# Side-chain replacements in a minibinder against rhamnose isomerase

The binder covered a largely hydrophobic surface of an actinomycete rhamnose isomerase, comprising an exposed strand edge, neighbouring helices and their loops. The starting design had 67 residues, forming five strands and a helix.

Target sequence: MALLLREAKLGAFDFNSRFYADDDLMVGAADPFQLFRIMHEIVSADALKVEAGIAFMLDQCHNIEPKIPAQIRSVMNVQEATAKALLVNRDALAEAQQAGDVLGANAVFMDAYNTDVRPLLAEVRQEMGLDPDPVTAYRRSGYADKIVAERVGGQQAGWGA

Starting binder: SRRVIEEKGGVKVEEVDGKLVLVISKNDDAVDFVVVVNDDDDDDAVILIFPKPYVIWKKKLKKFINS

Here is the predicted structure of the unmutated complex.
Amino acid sequence: MALLLREAKLGAFDFNSRFYADDDLMVGAADPFQLFRIMHEIVSADALKVEAGIAFMLDQCHNIEPKIPAQIRSVMNVQEATAKALLVNRDALAEAQQAGDVLGANAVFMDAYNTDVRPLLAEVRQEMGLDPDPVTAYRRSGYADKIVAERVGGQQAGWGA
Amino acid sequence: SRRVIEEKGGVKVEEVDGKLVLVISKNDDAVDFVVVVNDDDDDDAVILIFPKPYVIWKKKLKKFINS
């Protein structure tokens, strides 16, 4: 499997807390438009064309419980921002920027940002044979229920289930 | 070292070298993403986005981009 080696080769994109004013939030929760703009820059640099995958280093969700659903939501936020970034009409954007049309350039970004990409990503997951909602898939796995039962019974709790 | 804690319905939870690893996948060839959680370290998570789903939805999205 190529994923273990490709992580080191691709380099990590560090979404450190300086882009999001609150370390207790999921990635993109405090400023989803900023996450979208960051992903647009990454997509425009063609940094996501590598076959093996891309690793993101996220230094957030520090004290959010339950941790695992919060991390899943953060992945979904990054995936959604990336999909929106891919929708940006690059020809229209370049034309507006070359003309110095600030309002026109902003409208191009807002049209992409305001597109609801959640149905498309759900469709892709279904085509892969997966639950369209990864949070639902996690909850159906029984891991969280197992950890909750252990906590109520006085057993040692698992990781942020 | 590696220990599988739970595996059901496209979700695998395992412990690898003291870290929690969650994999959302149909099989080894259809991985949506992996999350690695440093539960004892308050500051870290590594989120992996794998290329197969990205390639699929990138192709679908390009039809909406005006050239």

All structures and effects on binding were inferred from computational predictions rather than measured. Each design was built on, and compared with, the best so far, termed the template. Replaced residues belong to the binder and their contact partners to the target.

## A45→L + Y54→V

A45 formed a backbone hydrogen bond with target L58, and helical Y54 packed against target L48, T82 and L86. The pair seemed to diminish predicted affinity sharply. No reliable binding mode emerged; valine may have underfilled the tyrosine's site, or leucine crowded the strand pairing.

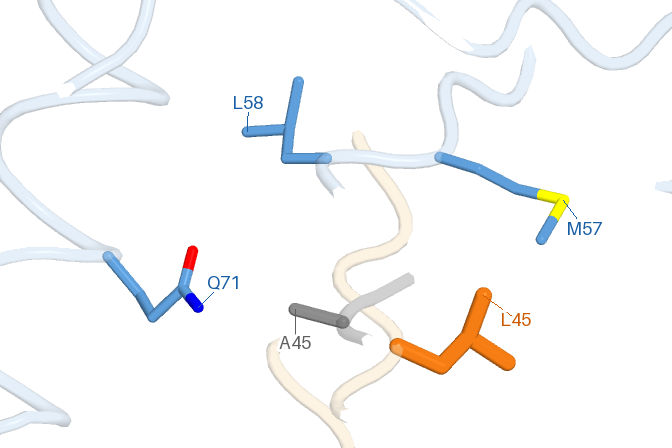
A45→L near target M57, L58 and Q71, with old side chains gray, new ones orange and target residues blue. In every panel, a dashed line is a polar contact in that particular model; the description keeps to bonds found in a majority of the models.

## V11→F + K26→A + W57→K

V11 touched target A137, Y138 and S141, K26 touched G129, and helical W57 lay against Q79, T82, L121 and V124. The short version: likely much worse binding. The binder's placement became uncertain, possibly because lysine brought charge into a mostly nonpolar site.

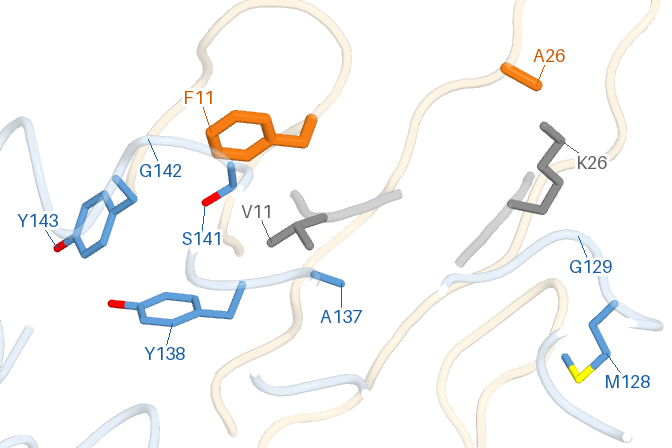
V11→F and K26→A, overlaid on the template pose, near target G129, A137, Y138 and S141.

## L22→E + D32→E + I56→P

L22 contacted target I72 and Y138, D32 hydrogen-bonded to Q79 and paired with R125, and I56 touched V124. These replacements severely compromised modelled affinity. Docking was unresolved; a buried glutamate and a helix-disrupting proline were both plausible causes.

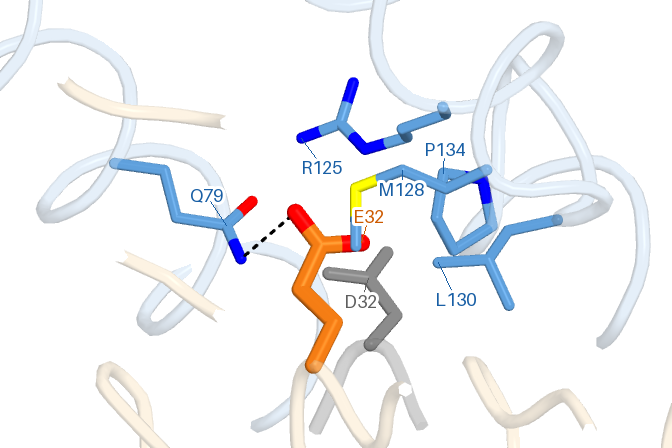
D32→E near target Q79, R125 and L130.

## F33→W + K60→N

F33 packed against target I72, V75 and P134, while K60 touched L120 and V124 and formed salt bridges with E123 and E127. The pair appeared to reduce predicted affinity greatly. No dependable complex formed; tryptophan may have been too bulky, or asparagine too short.

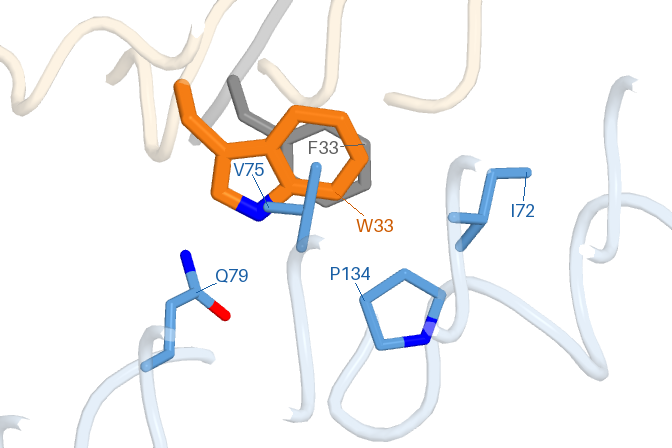
F33→W near target I72, V75 and P134.

## E6→D + D32→E + K60→E

E6 rested on target Y143, D32 engaged Q79 and R125, and K60 faced E123 and E127. The expected result was far weaker binding. The pose was indeterminate, perhaps because the glutamate at binder position 60 repelled its acidic neighbours.

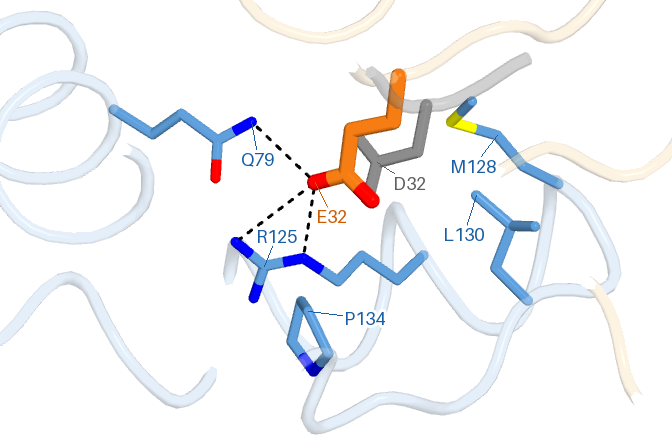
D32→E beside target Q79, R125 and P134.

## D43→F + I47→Y + W57→S

Loop residue D43 grazed target L58 to Q60 and H62. I47 paired backbones with target F56 and touched L58 and V75, while W57 covered the patch around T82 and V124. The combination heavily compromised computed affinity. No convincing arrangement remained; serine probably forfeited packing, and tyrosine may have buried an unpaired hydroxyl.

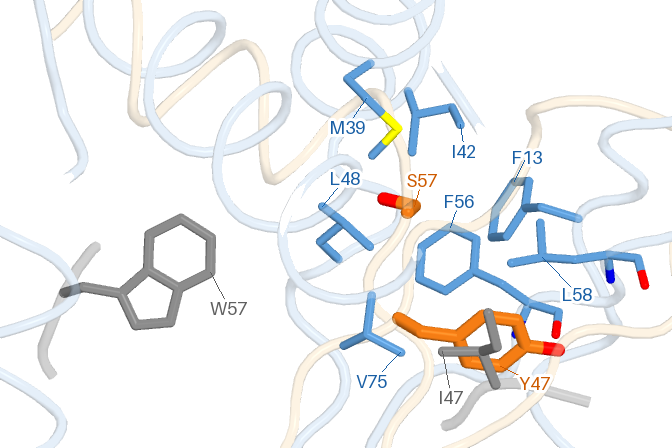
I47→Y and W57→S, overlaid on the template pose, with target F56, L58 and V75.

## V46→N + L48→A + I49→A

On the binder's last strand, V46 touched target M57, L48 touched E7 and A55, and I49 paired backbones with I54 while contacting F56 and V78. The replacements seemed to diminish predicted affinity. The complex was poorly defined, plausibly because the strand lost hydrophobic bulk and sheet-favoring residues.

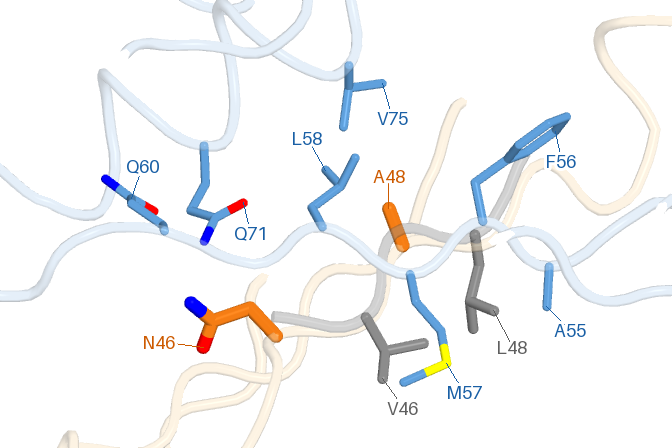
L48→A and V46→N near target A55, F56 and M57.

## I24→F + V35→L + K60→R

I24 scarcely reached target L130, V35 touched Q71, and K60 bridged E123 and E127. In short, binding was predicted to improve, and this design became the template. F24 packed against target I72, P134 and Y138, L35 retained Q71, and R60 kept both salt bridges. The aromatic ring may have filled spare space, although binder F33 lost target I72 and no replacement was tested alone.

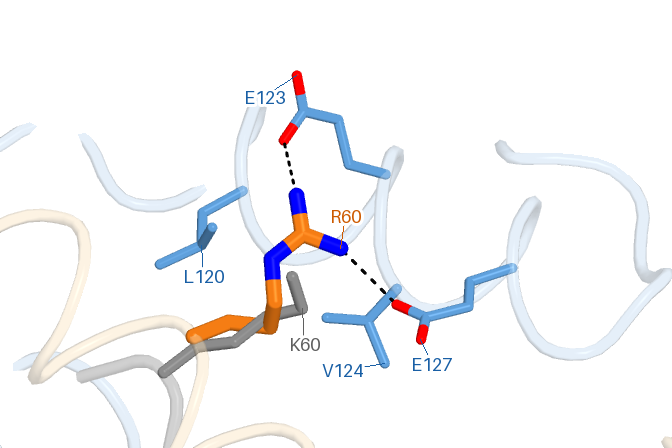
K60→R near target L120, E123 and E127.

## D39→S + D42→E + R60→Q

In a binder loop, D39 touched target W159 and D42 had no stable partner; R60 paired with E123 and E127. These replacements spared modelled affinity and were not retained. S39 kept W159, E42 remained free, and Q60 touched V124 and hydrogen-bonded to E127. The lost salt bridges thus appeared dispensable, perhaps offset by a new one between binder E6 and target K146.

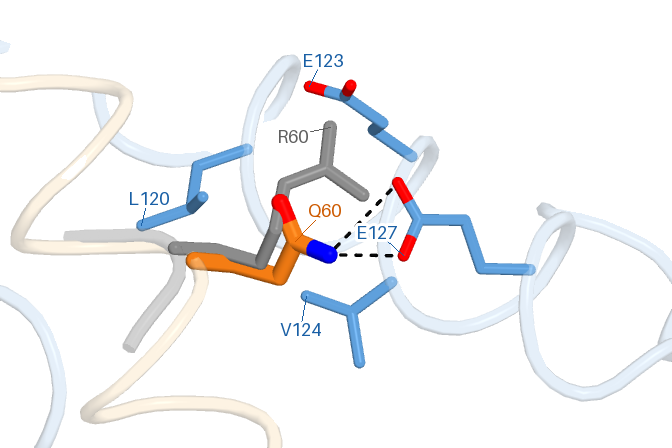
R60→Q near target E123, V124 and E127.

## R2→N + L48→F

R2 made no lasting contact, and binder L48 touched target L5 and A55. The pair seemed to leave predicted affinity intact, so the template stood. N2 stayed unengaged and F48 shifted to target F56, apparently an even exchange of packing.

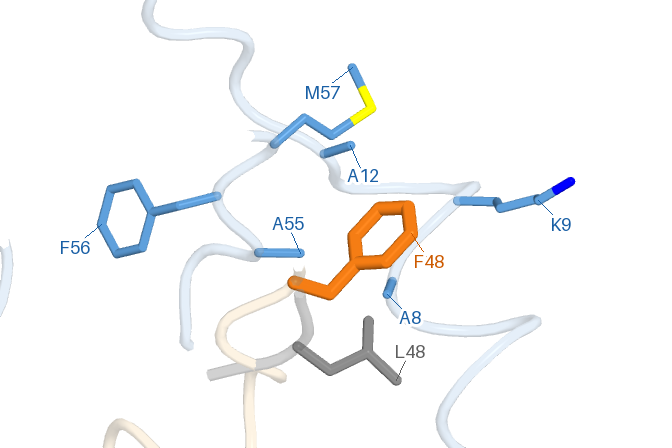
L48→F, with the old binder overlaid on the new pose, near target A55, F56 and M57.

## E6→V + I47→F

E6 lay on target Y143, and I47 sat at the paired strand edge against L58 and V75. The short version was likely better binding, making this the new template. V6 retained Y143, while F47 preserved its backbone bond and added packing against F56 and V78. Fuller occupation of this hydrophobic pocket was a plausible explanation, though valine could also have contributed.

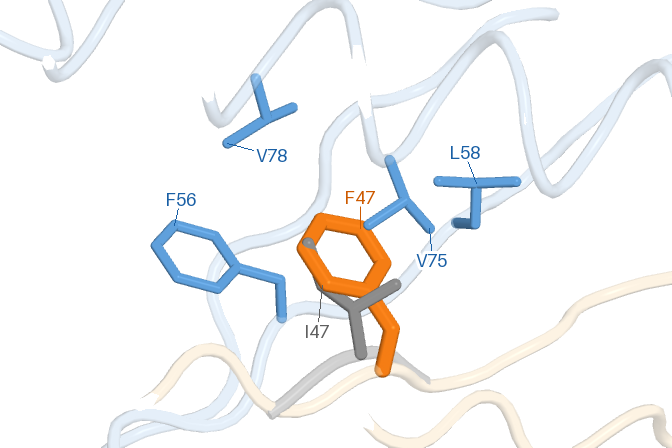
I47→F among target F56, L58, V75 and V78.

## D32→K + F33→V + L61→Y

D32 engaged target Q79 and R125, F33 touched V75 and P134, and helical L61 touched L87 and L120. The replacements drastically compromised predicted affinity. The binder could not be placed reliably; lysine may have repelled R125, and valine may have left a cavity.

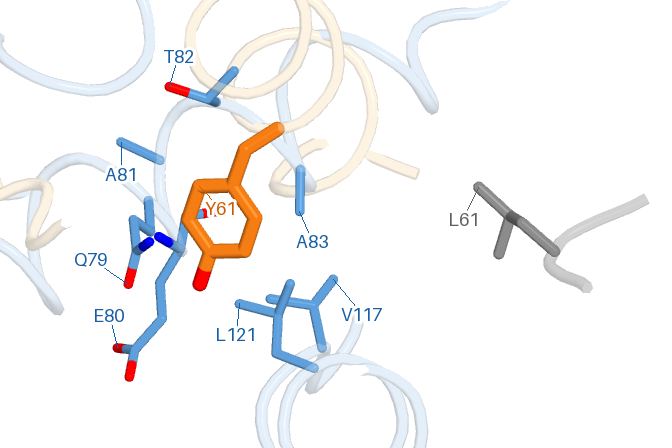
L61→Y, overlaid on the template pose, with target T82, A83 and L121.

## A30→N + L61→K

A30 only brushed target M128 and L130, while L61 packed against L87 and L120. The pair seemed to enhance computed affinity and was carried forward. N30 packed against M128, and K61 kept L87 while hydrogen-bonding to the L86 backbone. Binder K52 and I56 also reached target M128. Lysine probably suited this site by combining a nonpolar stem with a polar tip, although its contribution was not isolated.

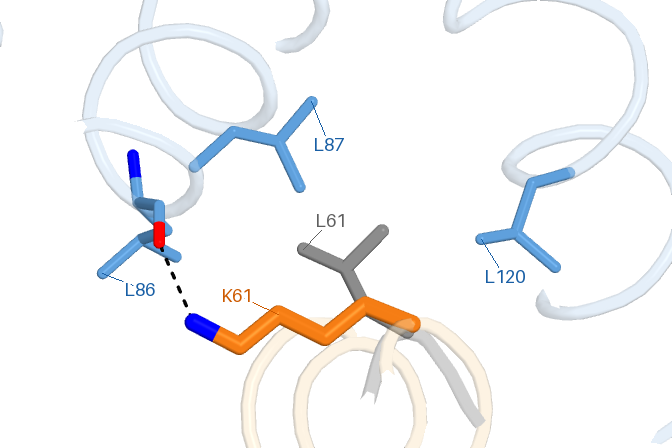
L61→K near target L86, L87 and L120.

## K26→W + L48→I + P53→R

K26 skimmed target M128 to L130, binder L48 touched A55, and P53, near the start of the helix, touched M128. Binding was expected to be much worse. W26 found no stable partner, I48 moved to G53, and R53 contacted V124 and M128. Binder K52, I56 and W57 lost target M128, E127 and L87, respectively, suggesting a shifted helix, though these modest changes did not fully explain the drop.

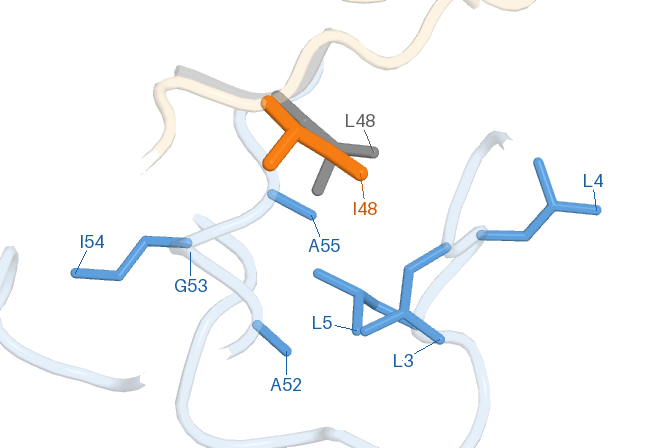
L48→I near target G53, I54 and A55.

## W57→L + K59→R

W57 now packed against target A83, L86, L87, L120 and V124, whereas K59 had no regular partner. The pair spared predicted affinity and was not adopted. L57 kept all these contacts except L87, and R59 formed a salt bridge with E127. Set against the lysine and serine designs, this suggested that hydrophobicity mattered more than the ring, though R59 may have compensated.

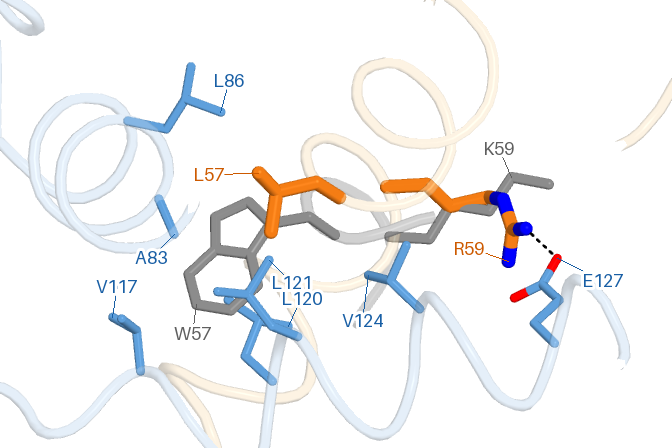
W57→L and K59→R near target A83, L86, L120, V124 and E127.

## I5→L + D44→L

I5 packed against target Y143 and K146, with a backbone hydrogen bond to the latter; D44 lay near the like-charged D59. The pair seemed to lower predicted affinity and was not kept. L44 touched M57, but binder L5 barely reached Y143 and K146. Losing that anchor may have outweighed relief of the repulsion.

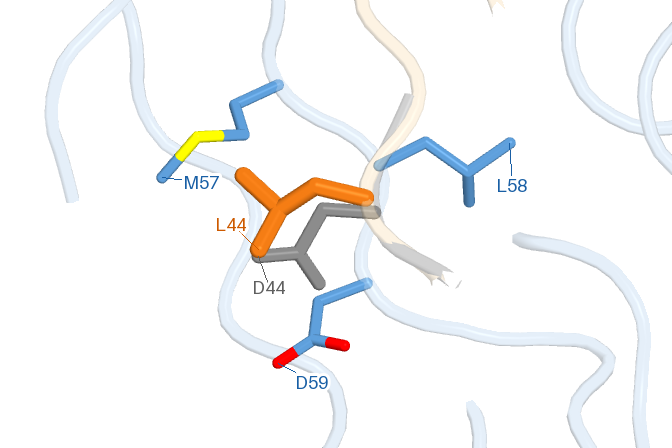
D44→L near target M57, L58 and D59.

## The final design

The best design carried E6→V + I24→F + A30→N + V35→L + I47→F + K60→R + L61→K. It was predicted to bind far better than the start, with a confidently modelled interface.

Final binder: SRRVIVEKGGVKVEEVDGKLVLVFSKNDDNVDFVLVVNDDDDDDAVFLIFPKPYVIWKKRKKKFINS

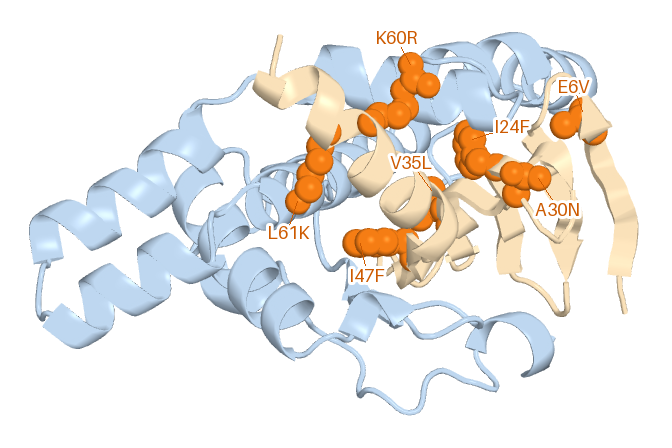
The final complex, with the target pale blue, the binder pale orange and replaced side chains as orange spheres.

## What the target wants from a binder

The predictions favored backbone pairing of binder positions 45, 47 and 49 with target L58, F56 and I54, supported by hydrophobic side chains. Phenylalanine suited position 47, against target F56, L58, V75 and V78, and position 24, against I72, P134 and Y138. Binder I5, D32 and F33 appeared worth preserving for their contacts with target Y143/K146, Q79/R125 and V75/P134, respectively.

On the binder helix, the models favored Y54 and a large hydrophobe at 57 against the patch around target L86, arginine or glutamine at 60 near E127, and lysine at 61 beside the L86 backbone.

Designs fared worse when they shrank strand hydrophobes, placed polar or charged residues at 22 or 57, set an acid at 60 or a base at 32, or introduced proline at 56. Because replacements always came in groups, these individual preferences remain inferences.